Nanobody variants against the recombinase domain of XerC

The surface covered by this nanobody lies on the tyrosine recombinase domain of XerC from Haemophilus influenzae. It consists mainly of a helix face, where leucine, valine and alanine sit among basic side chains, and a neighboring, mostly polar loop.

Target sequence: HLPKNMDGEQVQQLLANDSKEPIDIRDRAILELMYSSGLRLSELQGLDLNSINTRVREVRVIGKGNKERVVPFGRYASHAIQEWLKVRALFNPKDEALFVSQLGNRISHRAIQKRLETWGIRQGLNSHLNPHKLRHSFATHMLEASSDLRAVQELLGHSNLSTTQIYTHLNFQHLAEVYD

Starting nanobody: QLQLVESGGGLVQAGGSLRLSCTASGSYFTAGWFRQGPGKEREFVASIVASSGTIYYVDSVKGRFTISRDNAKNTLYLQMNSLKSEDTAVYYCAAYEEDSGPYREHWGKGTRVTVSS

A model of the two together, with the target as the first chain:
């Protein structure tokens, strides 16, 4: 019997990887963004370079029903994305996709799932890491903000978030639990 | 608008050396070199991260090519030693900047390198 989500210590353990290998830098940016924003795998896969703004820490996504929305993300994700952008060119990108495979194509669902699983094993987690587990963990942590210092720090670190935007972000994360 | 001006291409015999230069009109986040050989896709060669000085090479040029930078001249160099016929390509300077919005790519016009046997 394995828990459905990770606790705060497990998230810190997952993210305690300092590798400078370009593929690990990419995968960290994926992890940090998913955890910090609650994006669905398909939404993350669909991001282009012009969808993301690391200065204001906002990402424009196209969700269900082809609806566009702007989602905030935290300072750790912003830093991880900036580090990825410094090395993205090494992958010979063939288009404007934010995240690309080592062949330069838009990263696939299966590739993200495999990379997250490998990352979780490398970091010593006892259960399979997958996009749904990561998204659900952040949504749960944001709903119970007092129990996850990292999630609170992500929200408090966003310089342009208003009280309304914080409240809306927490409600969005709650909805992620419904769809798990 | 960031502009990149390349120079230093030419004809060289196998085993020889050549140094490419690229002068940038402004600041950048990362800059580097790509090349496109006859009938091939453009491929990454080398890059340098401006803030940290971290350098990356494609495996096929490691130990033979050296990327460097002169900050006073805002100029990027690619020293190419022990050249092989497979290094024949148009070499492009590229630079990447972050402004108030999304990440932007800038490319030079390219400089031709031909390695003869």
């Amino acid at each position: 019997h394995l828990p459905k989500n990770m606790d705060g210590e497990q998230v810190q353990q997952l993210l305690a990887n300092d590798s400078k290998e370009p593929i690990d830098i990419r995968d960290r940016a994926i992890l940090e963004l998913m955890y910090s924003s609650g994006l669905r795998l398909s939404e993350l896969q669909g991001l282009d370079l012009n969808s993301i703004n690391t200065r204001v820490r906002e990402v424009r996504v196209i969700g269900k029903g082809n609806k566009e929305r702007v989602v905030p993300f935290g300072r750790y994700a912003s830093h991880a994305i900036q580090e990825w952008l410094k090395v993205r060119a090494l992958f010979n990108p063939k288009d404007e996709a934010l995240f690309v495979s080592q062949l330069g194509n838009r990263i696939s669902h299966r590739a993200i799932q495999k990379r997250l699983e490998t990352w979780g094993i490398r970091q010593g987690l006892n259960s399979h890491l997958n996009p749904h587990k990561l998204r659900h963990s952040f949504a749960t942590h944001m709903l119970e903000a007092s129990s996850d210092l990292r999630a609170v720090q992500e929200l408090l670190g966003h310089s342009n978030l208003s009280t309304t935007q914080i409240y809306t972000h927490l409600n969005f994360q709650h909805l992620a639990e419904v769809y798990d | 608008q960031l502009q990149l001006v390349e120079s230093g291409g030419g004809l060289v015999q196998a085993g020889g050396s050549l140094r490419l230069s690229c002068t940038a009109s402004g600041s950048y986040f990362t800059a580097g070199w790509f090349r496109q050989g006859p009938g091939k896709e453009r491929e990454f060669v080398a890059s340098i991260v401006a803030s940290s000085g971290t350098i990356y090479y494609v495996d096929s040029v490691k130990g033979r090519f050296t990327i460097s930078r002169d900050n006073a001249k805002n100029t990027l160099y690619l020293q190419m030693n022990s050249l092989k016929s497979e290094d024949t390509a148009v070499y492009y300077c590229a630079a990447y900047e972050e402004d108030s919005g999304p990440y932007r790519e800038h490319w030079g016009k390219g400089t031709r390198v031909t390695v003869s046997s």

All structures and outcomes here were computed, by comparing modelled interfaces, and none was measured. In the starting model, the binder's F29, F34, F44, V49, Y56 and Y96 lay along the target helix from Q82 to L90. Binder E41 and E105 formed salt bridges with target K94 and R88, respectively, and the binder's third hypervariable loop, CDR3, reached target residues 49 to 55. Each mutant was compared with the baseline, meaning the best design up to that point.

Following S100D and Y103W, the binder was predicted to bind the target more strongly. S100 had only grazed target R55, whereas D100 made a backbone hydrogen bond to it. W103 kept the tyrosine's contacts with target L49 and L85, added packing and a backbone hydrogen bond with I52, and hydrogen-bonded to T54. Binder E98 also gained bonds to the backbone of target T54 and R55. Closer engagement of the target loop probably explained the gain, though neither mutation could be credited alone. Both entered the baseline.

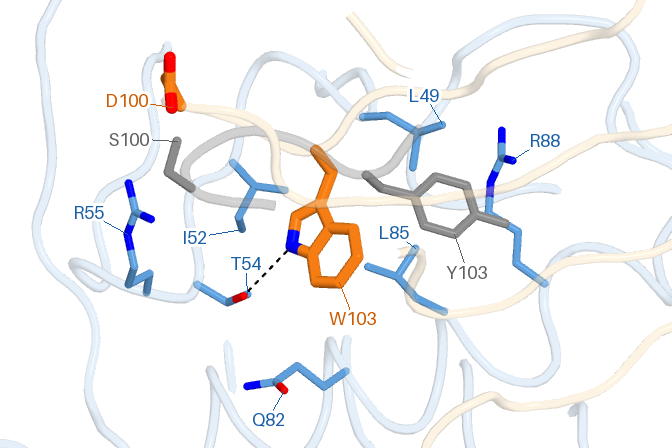
S100D and Y103W are shown with old side chains in gray, new ones in orange, and target residues, including I52, T54, R55 and L85, in blue. Dashes in these pictures mark polar contacts in a single prediction; the discussion ignores those that don't recur across predictions.

Y96E with D99E appeared to leave predicted affinity far lower. Binder Y96 had rested against target L85 and R88 and hydrogen-bonded to R88, while D99 had hardly reached target R55. The mutant could not be placed reliably, so its contacts were unknown. Trading an aromatic ring for a charge beside a leucine was a plausible cause, but the two mutations were not separated.

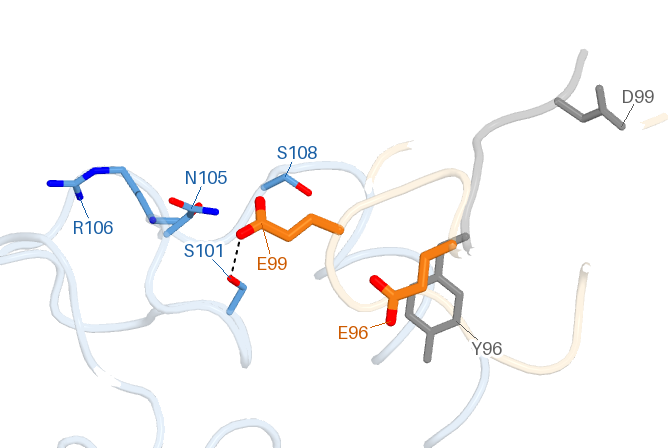
Y96E and D99E are shown with target S101, N105, R106 and S108, with the baseline superimposed on the mutant.

The computed effect of V49D and Y96W on binding was strongly unfavorable. In the baseline, binder V49 lay against target K86, and Y96 against L85 and R88. Again no trustworthy arrangement of the complex emerged. Aspartate may have suited the lysine's hydrocarbon stem poorly despite their opposite charges, or tryptophan may have been too bulky for the tyrosine's place.

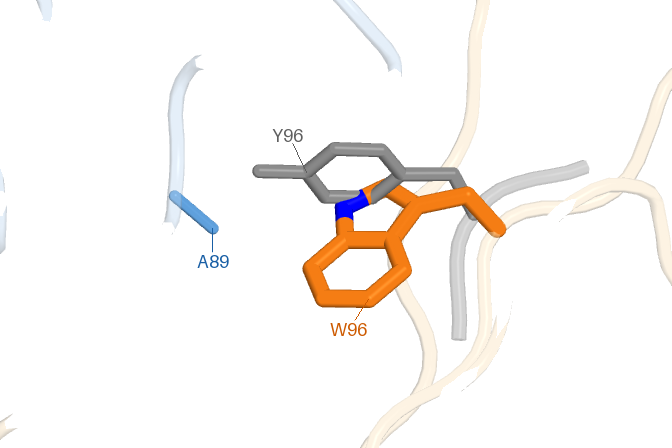
Y96W is shown with target A89, with the baseline overlaid on the mutant.

With E105L alone, the binder was predicted to bind far more weakly. The salt bridge to target R88 disappeared, and the leucine only brushed target L49, R88 and E96. Binder F29 also lost contact with target Q82 and L85, and gains elsewhere, including a salt bridge from binder D99 to target R55, did not compensate. With CDR3 as it then stood, the leucine apparently offered too little to replace the charge pair.

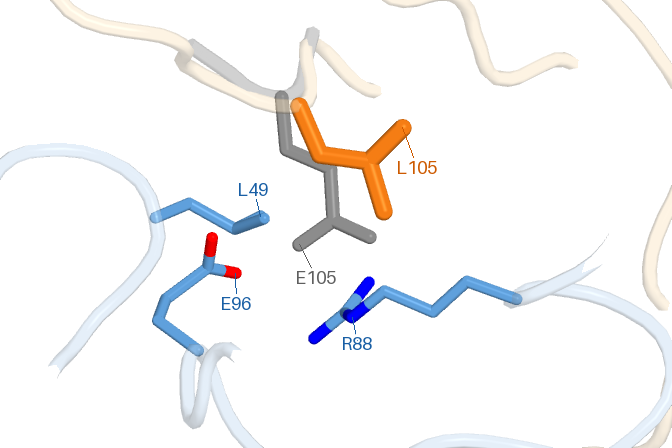
E105L is shown with target L49, R88 and E96.

W103M seemed to leave modelled affinity about where it was. Methionine preserved the packing against target L49 and L85 and the backbone bond with I52, and added a backbone bond with N50. The hydrogen bond to target T54 was lost, while binder E98 exchanged its hydrogen bonds to the target loop for a salt bridge with R55. A flexible hydrophobic side chain could evidently stand in for the ring, but the baseline kept W103.

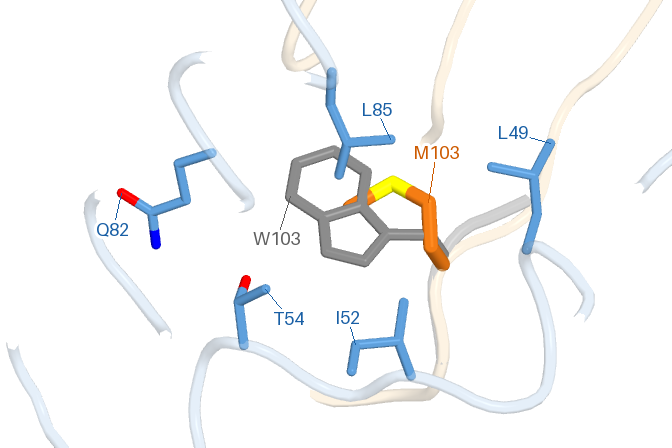
W103M is shown among target L49, I52, T54, Q82 and L85.

For V49Y with P102V, the predicted effect on binding was unfavorable. Y49 lay against target K86 as the valine had. P102 had packed against target N50, whereas V102 made only glancing contact with I52 and N53. Nearby, binder G101 gained a backbone-to-backbone hydrogen bond with target T54, W103 reached target Q82, and E98 lost its bonds to the target loop. This mixed exchange did not reveal which mutation was responsible, and neither was kept.

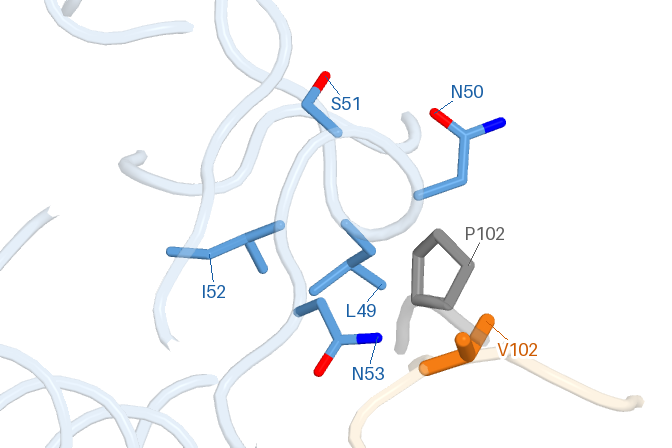
P102V is shown beside target residues L49 to N53.

Following P102I and E105L, the binder was expected to bind more strongly, and this mutant became the baseline. I102 gave up the proline's contact with target N50 for a light touch on I52 and N53, and L105 again forfeited the salt bridge to target R88. As in the V102 mutant, binder G101 paired with the backbone of target T54, W103 reached target Q82, and E98 lost its hydrogen bonds.

Since E105L alone had fared so poorly, P102I made the difference in the presence of L105. Replacing proline may have let CDR3 settle differently, though similar contacts had not been enough for V49Y with P102V. A mutation's effect can depend heavily on its neighbors.

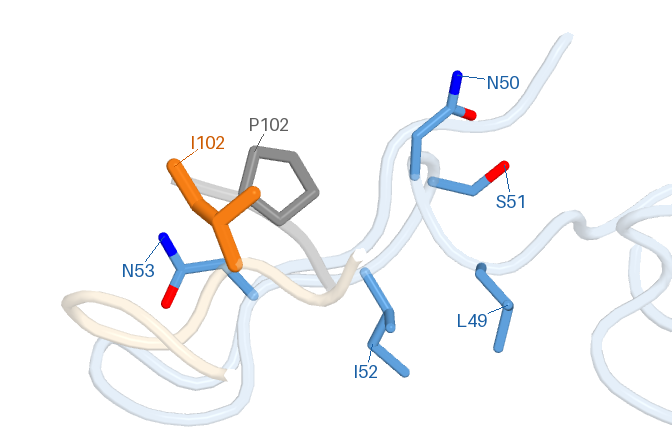
P102I is shown beside target residues L49 to N53.

W103Y appeared to leave predicted affinity slightly higher. In the new baseline, W103 had lain against target T54, Q82 and L85 and hydrogen-bonded to T54. Tyrosine, the starting residue, kept only the packing with T54 and L85, but binder G101 gained another hydrogen bond to T54 and I102 settled against target N53. The smaller ring may have let the two loops fit more closely. Y103 was carried forward.

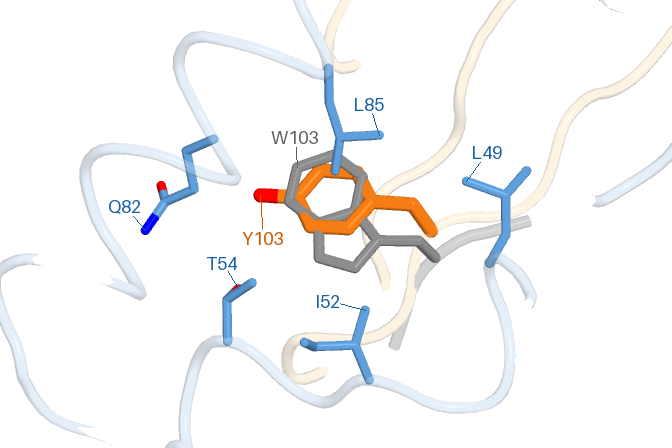
W103Y is shown among target L49, I52, T54, Q82 and L85.

The computed effect of I102T on binding was essentially null. Threonine rested against target N53 as isoleucine had, and binder Y103 gained a hydrogen bond to target T54. Both isoleucine and threonine branch at the beta carbon, so shape may have mattered more here than hydrophobicity. The baseline retained I102.

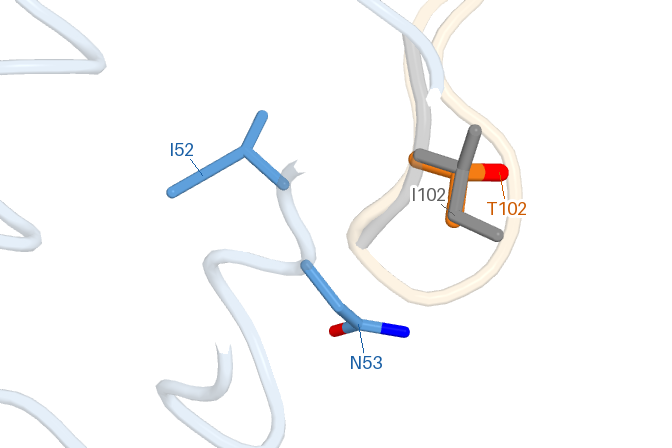
I102T is shown with target I52 and N53.

After G101Q, the binder was predicted to bind far more weakly. G101 had hydrogen-bonded to target T54 through its backbone, and the mutant had no dependable placement from which to read new contacts. Glycine fits tight spaces and adopts backbone angles that other residues resist, and either property could have been needed for this pairing.

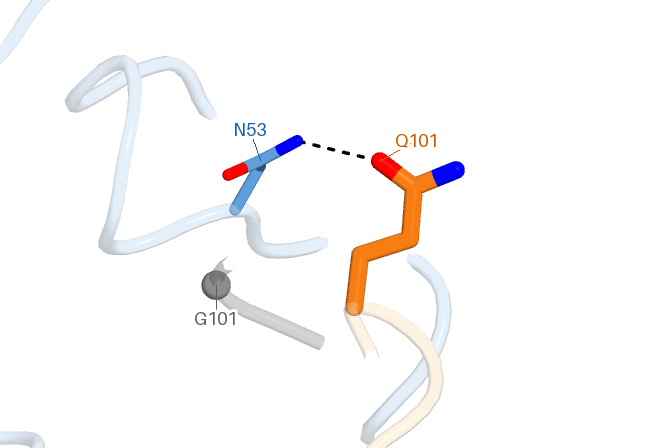
G101Q is shown with target N53, with the baseline superimposed on the mutant.

I55K with D100G seemed to leave modelled affinity about unchanged. Binder position 55 made no consistent contact with the target as either residue. G100 lost the aspartate's packing and salt bridge with target R55 but kept the backbone hydrogen bond to N53. This suggested that the salt bridge was dispensable, unless I55K indirectly offset its loss. Neither mutation was adopted.

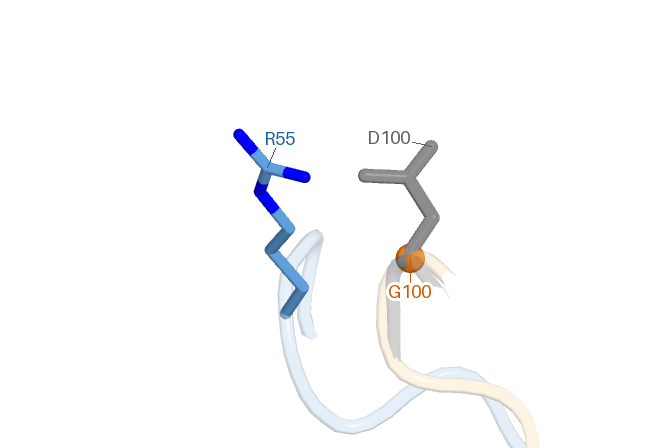
D100G is shown with target R55.

For V49D with G101Q, the predicted effect on binding was strongly unfavorable. The mutations altered both the valine lying against target K86 and the glycine paired with target T54, and the resulting complex was too uncertain to interpret. G101Q alone had already caused a large loss, so this mutant said little about V49D.

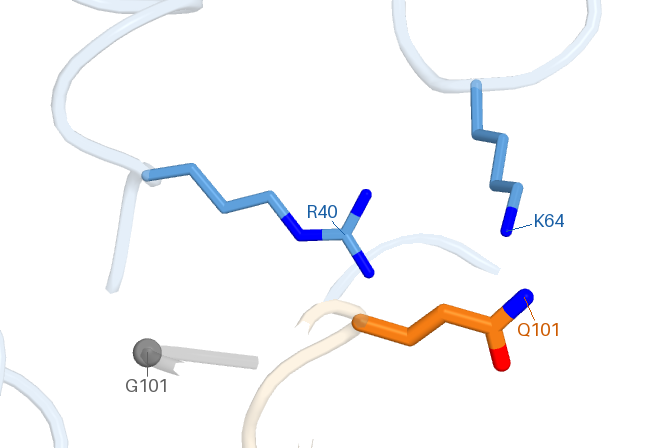
G101Q is shown with target R40 and K64, with the baseline overlaid on the mutant.

Following T30W and Y103K, the binder was expected to bind far more weakly. W30 kept the threonine's contact with target K86, hydrogen-bonded to its backbone and reached A89. K103 still lay against target T54 and L85, adding packing with I52 and backbone bonds with N50 and I52. However, binder F29 lost target K86, and D100 lost its bonds to target N53 and R55. Crowding by the tryptophan or a charge beside target L85 could have outweighed the new contacts.

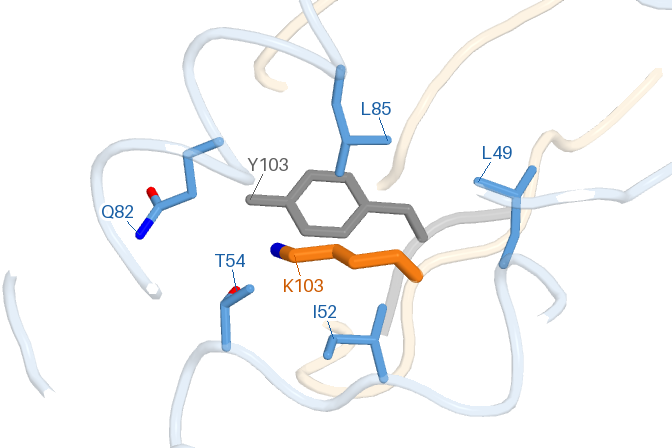
Y103K is shown among target L49, I52, T54, Q82 and L85.

Y56T with I102L appeared to leave predicted affinity far lower. Binder Y56 had covered target V87 and L90, whereas threonine reached only L90. L102 still met target N53, but binder G101 lost a hydrogen bond to target T54. Reduced cover of the helix, a disturbed loop pairing, or both might have been responsible.

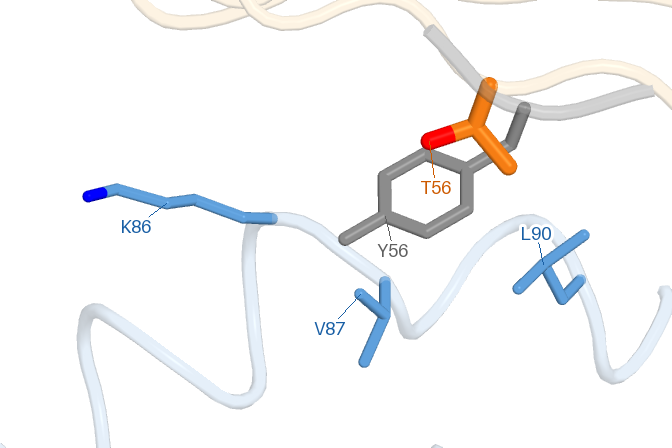
Y56T is shown with target K86, V87 and L90.

The best design overall was the baseline established by W103Y, which differed from the start by S100D, P102I and E105L. It was predicted to bind far better than the starting nanobody, and its interface was modelled with confidence.

Final nanobody: QLQLVESGGGLVQAGGSLRLSCTASGSYFTAGWFRQGPGKEREFVASIVASSGTIYYVDSVKGRFTISRDNAKNTLYLQMNSLKSEDTAVYYCAAYEEDDGIYRLHWGKGTRVTVSS

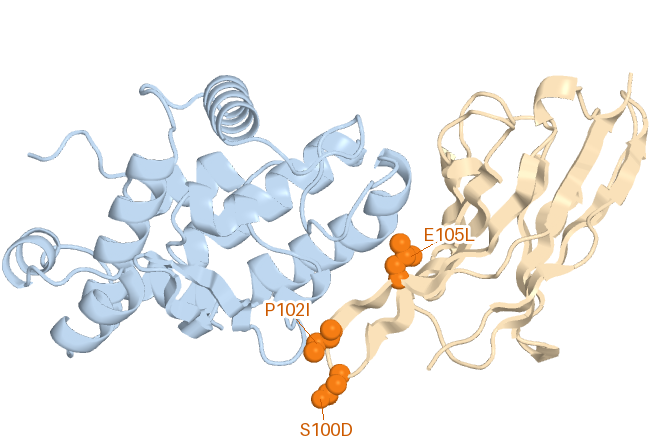
The whole final complex is shown with the target in pale blue, the binder in pale orange, and the side chains changed by S100D, P102I and E105L as orange spheres.

Taken together, the predictions favored a binder that covered the target helix from Q82 to L90 with aromatic and hydrophobic side chains, namely F29, F34, F44, V49 and Y56, while Y96 hydrogen-bonded to target R88 and E41 paired with target K94. Along the target loop from N53 to R55, they favored backbone hydrogen bonds, with glycine at binder position 101, isoleucine or threonine at 102, and aspartate or apparently glycine at 100. Position 103 suited a large uncharged side chain against target L85, with tyrosine slightly ahead of tryptophan in the final setting.

The predictions argued against glutamine at binder position 101, and against leucine at 105 while proline remained at 102. Less firmly, because these mutations came in pairs, they also disfavored replacing V49 or Y96, shrinking Y56, enlarging T30, or putting a charge at 103.